The site on the lipoyl-binding domain of glycine cleavage system H protein from Gloeobacter violaceus posed a mixed chemical problem. A binder had to satisfy the backbone of a valine-rich strand, cover the hydrophobic side chains around it, and meet the polar face of a neighbouring helix.

Target sequence: TVVVGVTSYAVDQLGDIVFVSLPEEGDRINRGDSFGSIESVKAVEELYAPLSGTVLSVNTVAVEDPALIGSDPYGDGWLIKVR

Starting antibody Fv: VH: EVQLVESGGGLVQPGGSLRLSCAASGFDLGIYWMNWVRQAPGKGLEWVGEIKNELDSYTTHYAESVKGRFTISRDDSKNSLYLQMNSLKTEDTAVYYCARYDSDGFLYLFDEDGAAPWGQGTTVTVSS VL: DIVMTQTPLSLSVTPGQPASISCKSSQSLTYGKRYTYLNWVLQKPGQSPQRLIYEASYRDSGVPDRFSGSGSGTDFTLKISRVEAEDVGVYYCMQTRSPYTFGQGTKLEIK

Predicted structure:
Amino acid sequence: TVVVGVTSYAVDQLGDIVFVSLPEEGDRINRGDSFGSIESVKAVEELYAPLSGTVLSVNTVAVEDPALIGSDPYGDGWLIKVR
Amino acid sequence: EVQLVESGGGLVQPGGSLRLSCAASGFDLGIYWMNWVRQAPGKGLEWVGEIKNELDSYTTHYAESVKGRFTISRDDSKNSLYLQMNSLKTEDTAVYYCARYDSDGFLYLFDEDGAAPWGQGTTVTVSS
Amino acid sequence: DIVMTQTPLSLSVTPGQPASISCKSSQSLTYGKRYTYLNWVLQKPGQSPQRLIYEASYRDSGVPDRFSGSGSGTDFTLKISRVEAEDVGVYYCMQTRSPYTFGQGTKLEIK
Repeated sequence: TVVVGVTSYAVDQLGDIVFVSLPEEGDRINRGDSFGSIESVKAVEELYAPLSGTVLSVNTVAVEDPALIGSDPYGDGWLIKVR
Repeated sequence: EVQLVESGGGLVQPGGSLRLSCAASGFDLGIYWMNWVRQAPGKGLEWVGEIKNELDSYTTHYAESVKGRFTISRDDSKNSLYLQMNSLKTEDTAVYYCARYDSDGFLYLFDEDGAAPWGQGTTVTVSS
Repeated sequence: DIVMTQTPLSLSVTPGQPASISCKSSQSLTYGKRYTYLNWVLQKPGQSPQRLIYEASYRDSGVPDRFSGSGSGTDFTLKISRVEAEDVGVYYCMQTRSPYTFGQGTKLEIK
């Protein structure tokens, strides 16, 4: 199981994160294709899948409170877990 | 479970060649950037070079000390990483480790069970 | 290349006492406000290296909370709040702004 999230580098580039769109549990994602999007006060960016697999978990807490992604990207601010 | 195993080390004369292998198990090597690190007897760790994944066109970079003599390659279908070492010198004597990166700069890809693996190492001795 | 300088190179510590290792880089390892190109790696006797800390301050999974990393720019510190026997080994700081380079290592022993 691989945990996917944004790095602190990405958070610095994005600025204040206000919205994230992620797949659902059970969805198949394919490497190189968009699996979601992330919106900051500056821009909207596509999230491109770094691997192919099935989404096992989605961080619904982060979807409901996107600021978490910026404040704790490696902890509670993860995005998806993939097999 | 997640494991890297190096092989191919041995004794070789200066000017000789040797090819090291790194076999990955428990994960898809093709996802990740990979690197080689070495440790001379009684010395610290030294980075040898890296190879990126297919999305980054398998681009390689090398430490100045090995540039032009060593070549890193990979075969993702065999889940394996390679280090071709040519024109070997006595200062290339070391234990050679392969290691995995867990980020492409924008996204991280962490195994839920622990840190990115290092292999157990394979010993290269360059001596007359 | 970025030169990494560790102090001390050797440390002998009574069990239960704290330890502190300093790492200084020849160039800044901080990008933006948060990203730091600095890892700490432990090589226990007879074992392969393993990462303890990434981005200066984040512990890897399974690393005890008695280990903590701090610092920014060119000055970094690894602290062990209470040294245990299992902590013996050589600690390296490592910068990840290509090409990677390591400090000389700090050997931790139990007194």

All structures and effects on binding described here were computed, and none was measured in a laboratory. Numbering runs sequentially along each chain, without an antibody scheme. Binder residues are marked heavy or light, and unmarked residues belong to the target.

In the starting design, CDR-H3 lay along the target's first strand, with heavy F106, Y108, F110 and E112 pairing backbone to backbone with target T7, G5, V3 and T1. CDR-L1 met the helix from S8 to Q13, CDR-L2 gathered around Y74, and CDR-H1 and CDR-H2 reached R31.

The first candidate, heavy L107T, was expected to leave the complex about as stable as before. The leucine in CDR-H3 had rested against V4, V6, F35 and P50, whereas the smaller, polar threonine only grazed G5, V6 and T7. Heavy D28 gained a salt bridge to R31, which may have offset the lost packing. The starting sequence remained the working design.

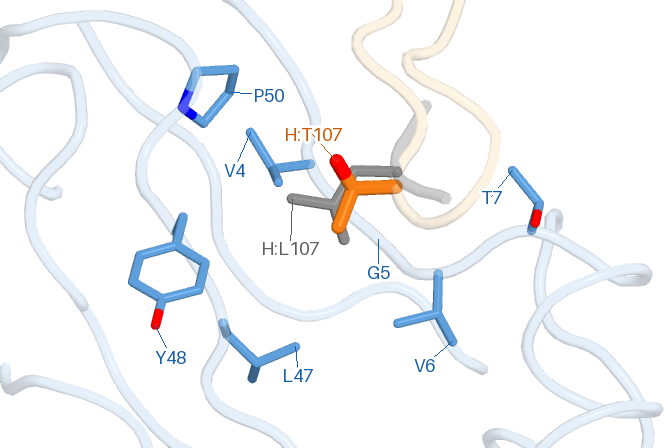
Heavy L107T is shown near V4, V6, T7 and P50, with the old side chain gray, the new one orange and target residues blue. Dashes in these pictures mark polar contacts in a single prediction; only those that persist from model to model count as bonds in the text.

Heavy S103F + light Y35H was expected to improve binding greatly. The serine in CDR-H3 had only brushed T7, while phenylalanine reached Y74, plausibly covering more of that aromatic ring. In CDR-L1, histidine kept the tyrosine's packing against S8 and Y9, added a hydrogen bond to S8, and bonded to D12 through its backbone. This comparison could not divide the credit, and both mutations entered the working design.

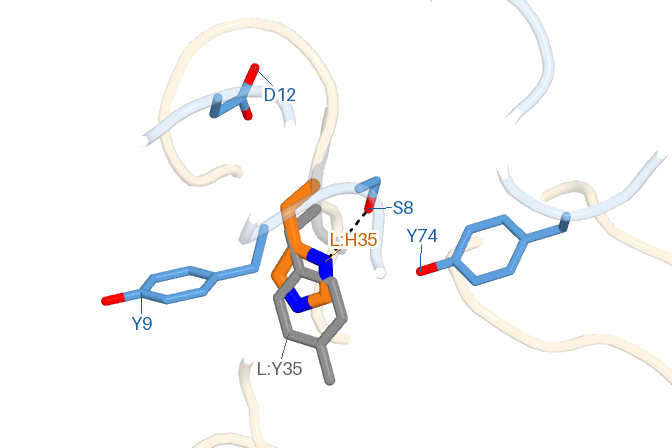
Light Y35H is shown with target S8, Y9, D12 and Y74.

Heavy Y108F + light R34H made no real difference to predicted binding. Without its hydroxyl, heavy 108 lost the hydrogen bond to the P73 backbone and its packing against T7 and P73, but the ring still lay across V3 to V6 and Y74. The histidine retained the arginine's contacts with V11 and D12, though not its bond to G70. The lost hydrogen bonds appeared dispensable, and the pair was not adopted.

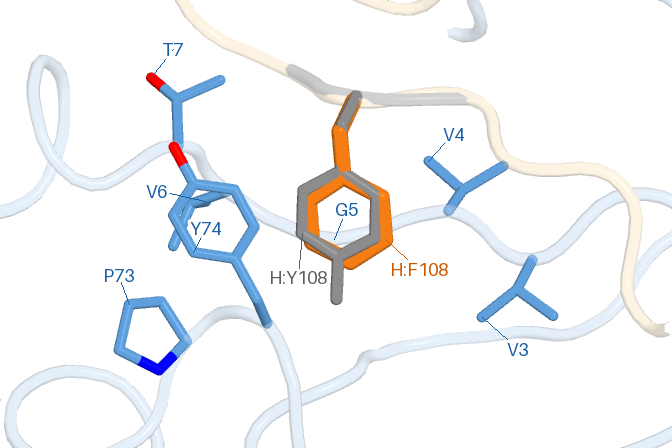
Heavy Y108F is shown beside target V3 to T7, P73 and Y74.

Introducing heavy Y108I + light Y58R sharply decreased predicted affinity. Isoleucine preserved the backbone pairing with G5, but its packing shrank to G5 and Y74. The arginine in CDR-L2 lost the tyrosine's hold on Y74, and heavy F103 also came away from that ring. A short, branched side chain probably could not replace a broad aromatic face over the strand, although neither mutation was tested alone. Both were discarded.

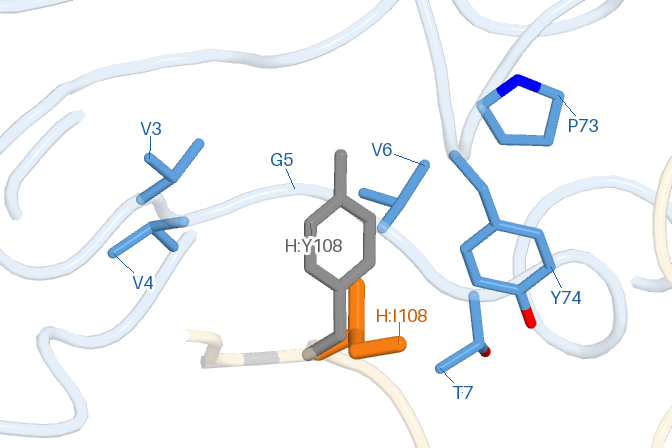
Heavy Y108I is shown with target V3 to T7, P73 and Y74.

What heavy F103L + heavy F106Y did to modelled binding, relative to the working design, was reduce it. Leucine still touched Y74, and tyrosine kept the bonds to T7 and the packing against A10 and L14, but lost V6. Leucine may have covered Y74 less well than a ring, or the added hydroxyl may have suited its hydrophobic surroundings poorly. Both phenylalanines stayed.

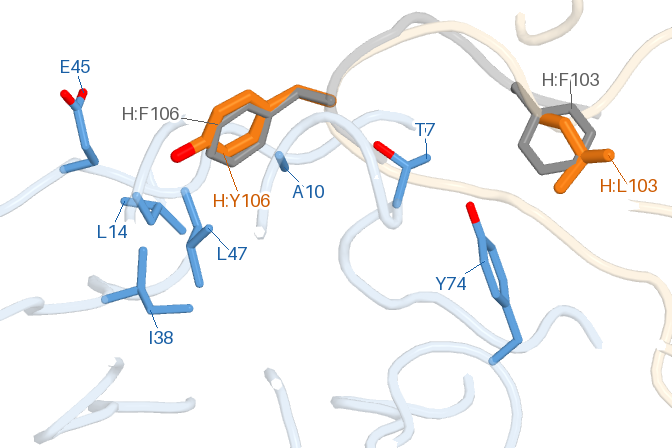
Heavy F103L and heavy F106Y are shown among target T7, A10, L14, I38, E45 and Y74.

Heavy Y101D + heavy L109V was expected to leave the strength of the complex essentially unchanged. Heavy 101 made no lasting contact with the target as either tyrosine or aspartate, and valine reached V2 and P50 just as leucine had. With the local contacts preserved, the result was unsurprising, and the pair was set aside.

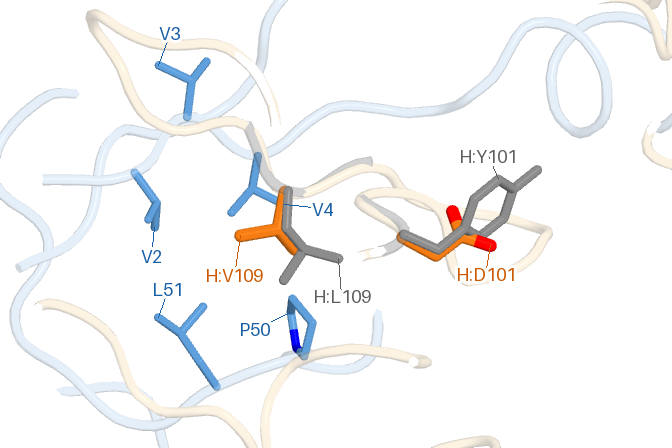
Heavy Y101D and heavy L109V are shown with target V2, V3, V4, P50 and L51.

Heavy D104L + heavy Y108F was expected to improve binding. Heavy 104 only skimmed P50 before and after. The phenylalanine gave up P73 while retaining the strand and Y74, and nearby heavy F106 gained contact with E45. These contacts did not clearly explain the gain. Removing a charge and a hydroxyl may have made the loop easier to bury against a hydrophobic surface. Both mutations were carried forward.

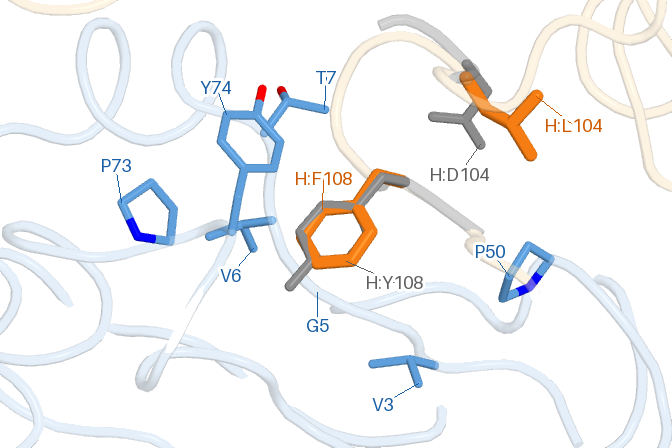
Heavy D104L and heavy Y108F are shown with target V3, G5, T7, P50, P73 and Y74.

Light R34S was predicted to make the antibody bind no differently. Arginine had hydrogen-bonded to the backbone of G70 and S71. Serine, too short for that reach, settled against S8 and added a hydrogen bond to D12, while the backbone bond to D12 survived. One set of polar contacts apparently replaced another, and arginine was retained.

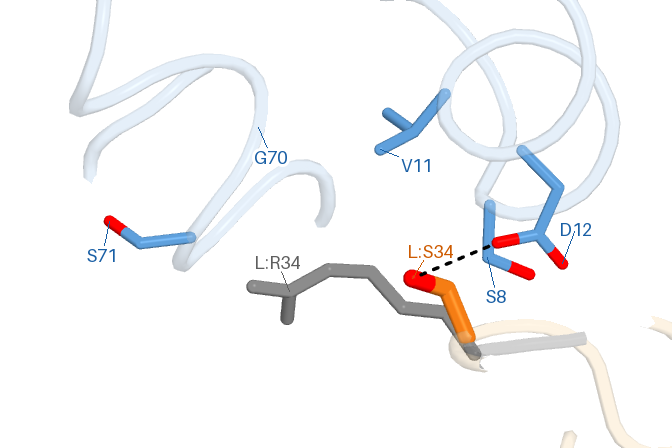
Light R34S is shown with target S8, V11, D12, G70 and S71.

Introducing light Y58V left computed affinity about where it was. Valine touched Y74 as the tyrosine had, suggesting that this CDR-L2 position did not need an aromatic ring. The mutation was not taken up.

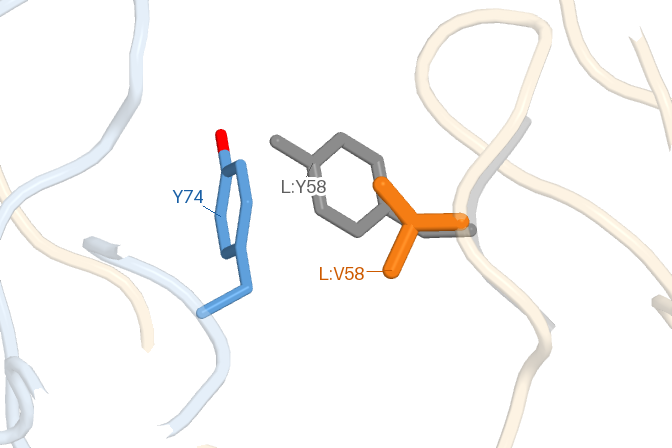
Light Y58V is shown next to target Y74.

Heavy F106L did essentially nothing to predicted binding. The ring had spanned V6, A10, L14, I38 and E45, whereas leucine leaned on Y9 and A10. The backbone bonds to T7 persisted and may have mattered more than the side chain's reach, though a new salt bridge from heavy E54 to R31 could also have compensated. The working design kept phenylalanine.

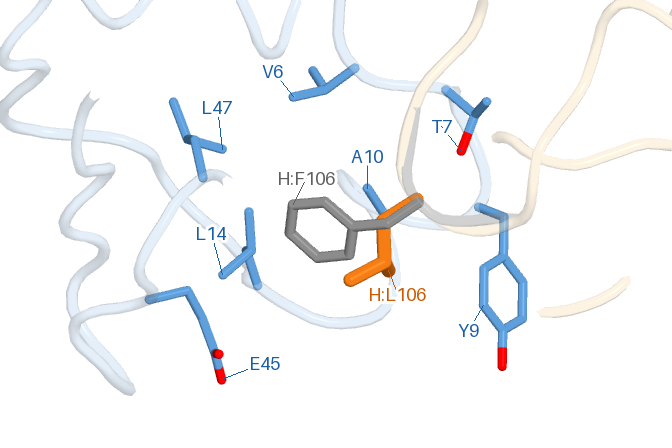
Heavy F106L is shown among target V6, T7, Y9, A10, L14 and E45.

Heavy F108Q was expected to weaken the complex. Glutamine maintained the pairing with G5 and added hydrogen bonds to the backbone of V6 and P73, but surrendered the packing against V3, V4 and V6. Heavy F110 also lost Y74. The new bonds probably could not repay the cost of burying an amide and uncovering the valines, and the candidate was rejected.

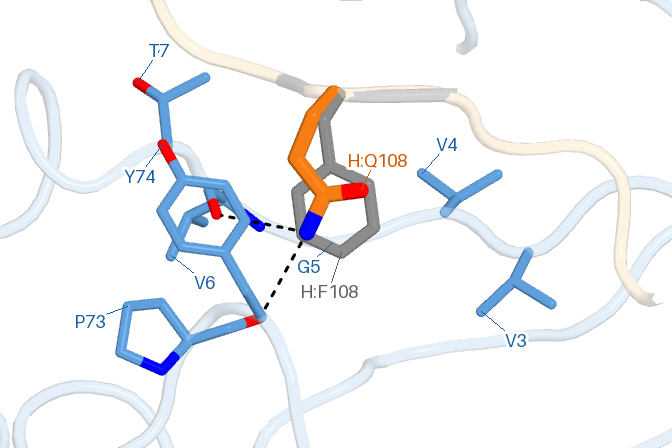
Heavy F108Q is shown against target V3 to T7, P73 and Y74.

Light Y31N + light Y58G was expected to leave binding much as it was. Light Y31 had lain against Y9 and D12 and hydrogen-bonded to Q13, and light Y58 had touched Y74. Neither replacement held a stable contact. Both tyrosines thus seemed to contribute little, unless the salt bridge that again appeared between heavy E54 and R31 masked the loss. Neither mutation was kept.

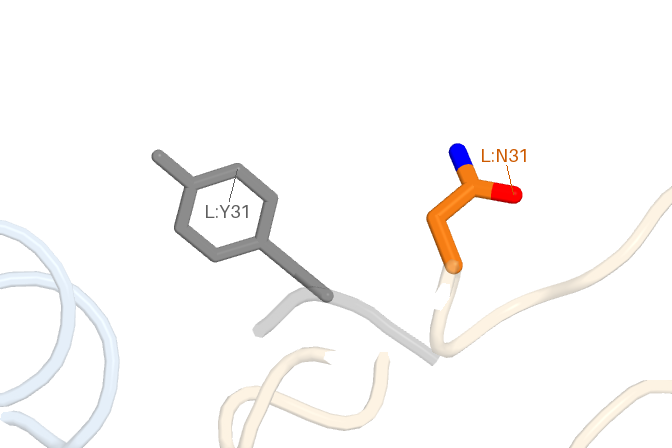
Light Y31N is shown with the old binder laid onto the new pose and no target residue near enough to draw.

Heavy N53E made the antibody bind neither better nor worse in the prediction. The asparagine in CDR-H2 had scarcely reached R31, while the glutamate formed a salt bridge with it, as did heavy E54. Charge pairs on a surface often gain little over their interactions with water, which may have applied here. The working design was unchanged.

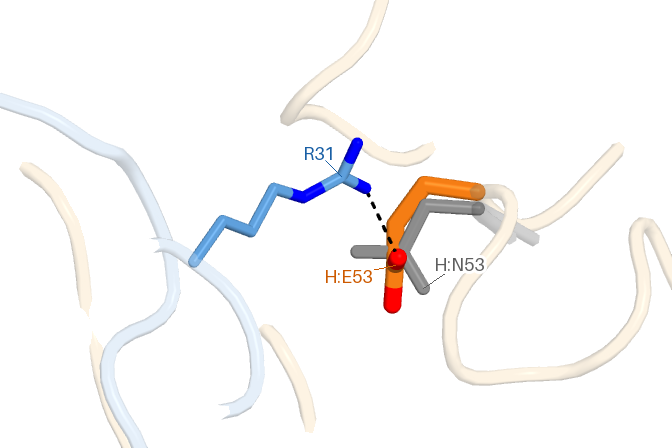
Heavy N53E is shown with target R31.

Introducing heavy L109V on its own increased predicted affinity. Leucine had by now been touching V2, V4 and P50, and valine kept only V2 and P50, so the contacts did not account for the improvement. Valine's preference for strand conformations may have helped this paired stretch of CDR-H3. It had brought no gain alongside heavy Y101D in an earlier background, so any such benefit seemed to depend on its neighbours. It joined the working design.

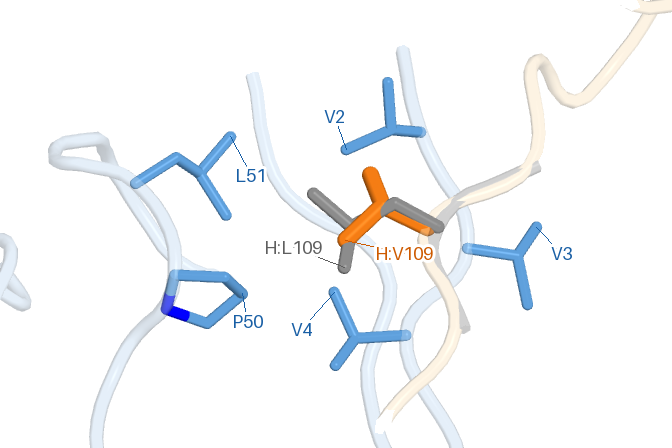
Heavy L109V is shown with target V2, V3, V4, P50 and L51.

The effect of light Y31F + light H35R on modelled binding was negligible. Phenylalanine lost the tyrosine's contacts with Y9 and Q13 and only grazed D12. Arginine exchanged the histidine's hydrogen bond to S8 for a salt bridge with D12, still lying against S8 and Y9. The changes may have cancelled or each been small, and neither was adopted.

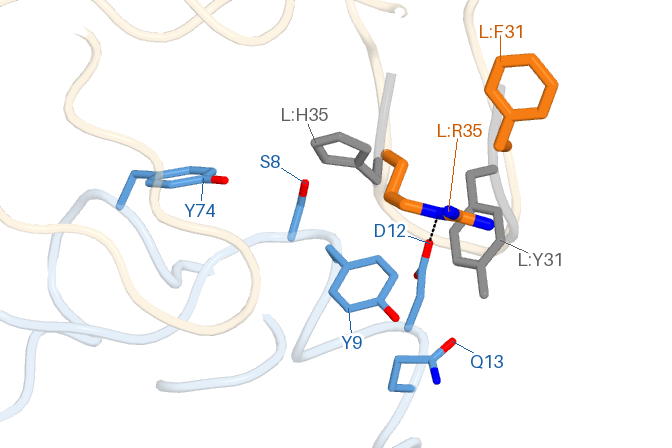
Light Y31F and light H35R are shown with target S8, Y9, D12, Q13 and Y74.

Light H35Y, a return to the starting residue, was expected to leave the complex about equally strong. Tyrosine lost the hydrogen bond to S8 but kept the packing against S8 and Y9 and the backbone bond to D12. This pointed to heavy S103F as the likelier source of the earlier large gain, although the background had since changed. Histidine stayed.

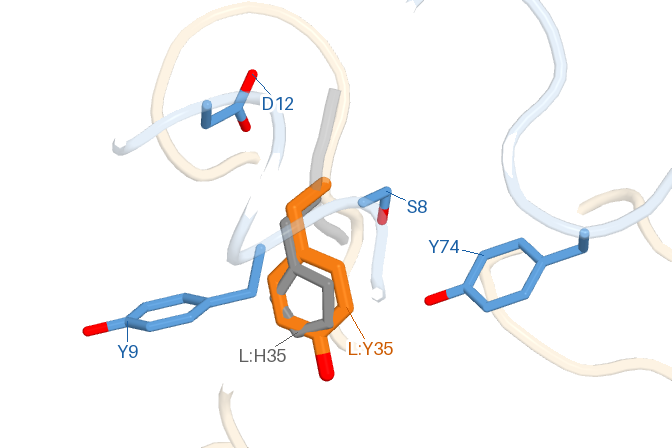
Light H35Y is shown with target S8, Y9, D12 and Y74.

The best design overall carried heavy S103F + D104L + Y108F + L109V and light Y35H. It was predicted to bind far better than the starting antibody, and its interface was modelled with confidence.

Final sequence: VH: EVQLVESGGGLVQPGGSLRLSCAASGFDLGIYWMNWVRQAPGKGLEWVGEIKNELDSYTTHYAESVKGRFTISRDDSKNSLYLQMNSLKTEDTAVYYCARYDFLGFLFVFDEDGAAPWGQGTTVTVSS VL: DIVMTQTPLSLSVTPGQPASISCKSSQSLTYGKRHTYLNWVLQKPGQSPQRLIYEASYRDSGVPDRFSGSGSGTDFTLKISRVEAEDVGVYYCMQTRSPYTFGQGTKLEIK

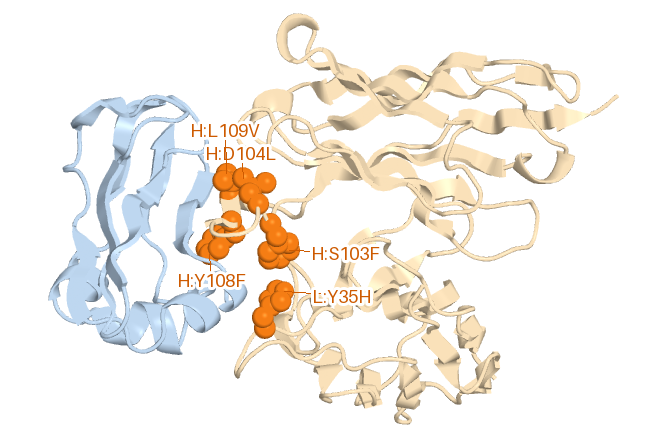
The whole final complex is shown with the target pale blue, the binder pale orange and the side chains that differ from the start as orange spheres.

Taken together, the predictions favored a hydrophobic CDR-H3 paired with the target's first strand through the backbone of heavy 106, 108, 110 and 112. The clearest side-chain preference was an aromatic ring at heavy 108, covering V3 to V6 and Y74, with no need for a hydroxyl. Valine was favored at heavy 109 beside V2 and P50, at least in the later background. Phenylalanine at heavy 103 against Y74 and leucine at heavy 104 were also favored, though each arrived in a pair. Heavy 106 accepted phenylalanine or leucine, and heavy 107 tolerated threonine.

The light chain consistently met S8, Y9 and D12, yet accepted varied side chains at light 31, 34, 35 and 58, and candidates with added salt bridges to R31 or D12 showed no predicted gain from them. The predictions argued against glutamine at heavy 108, and against the pairs heavy Y108I + light Y58R and heavy F103L + heavy F106Y, each of which removed a CDR-H3 aromatic ring from beside Y74.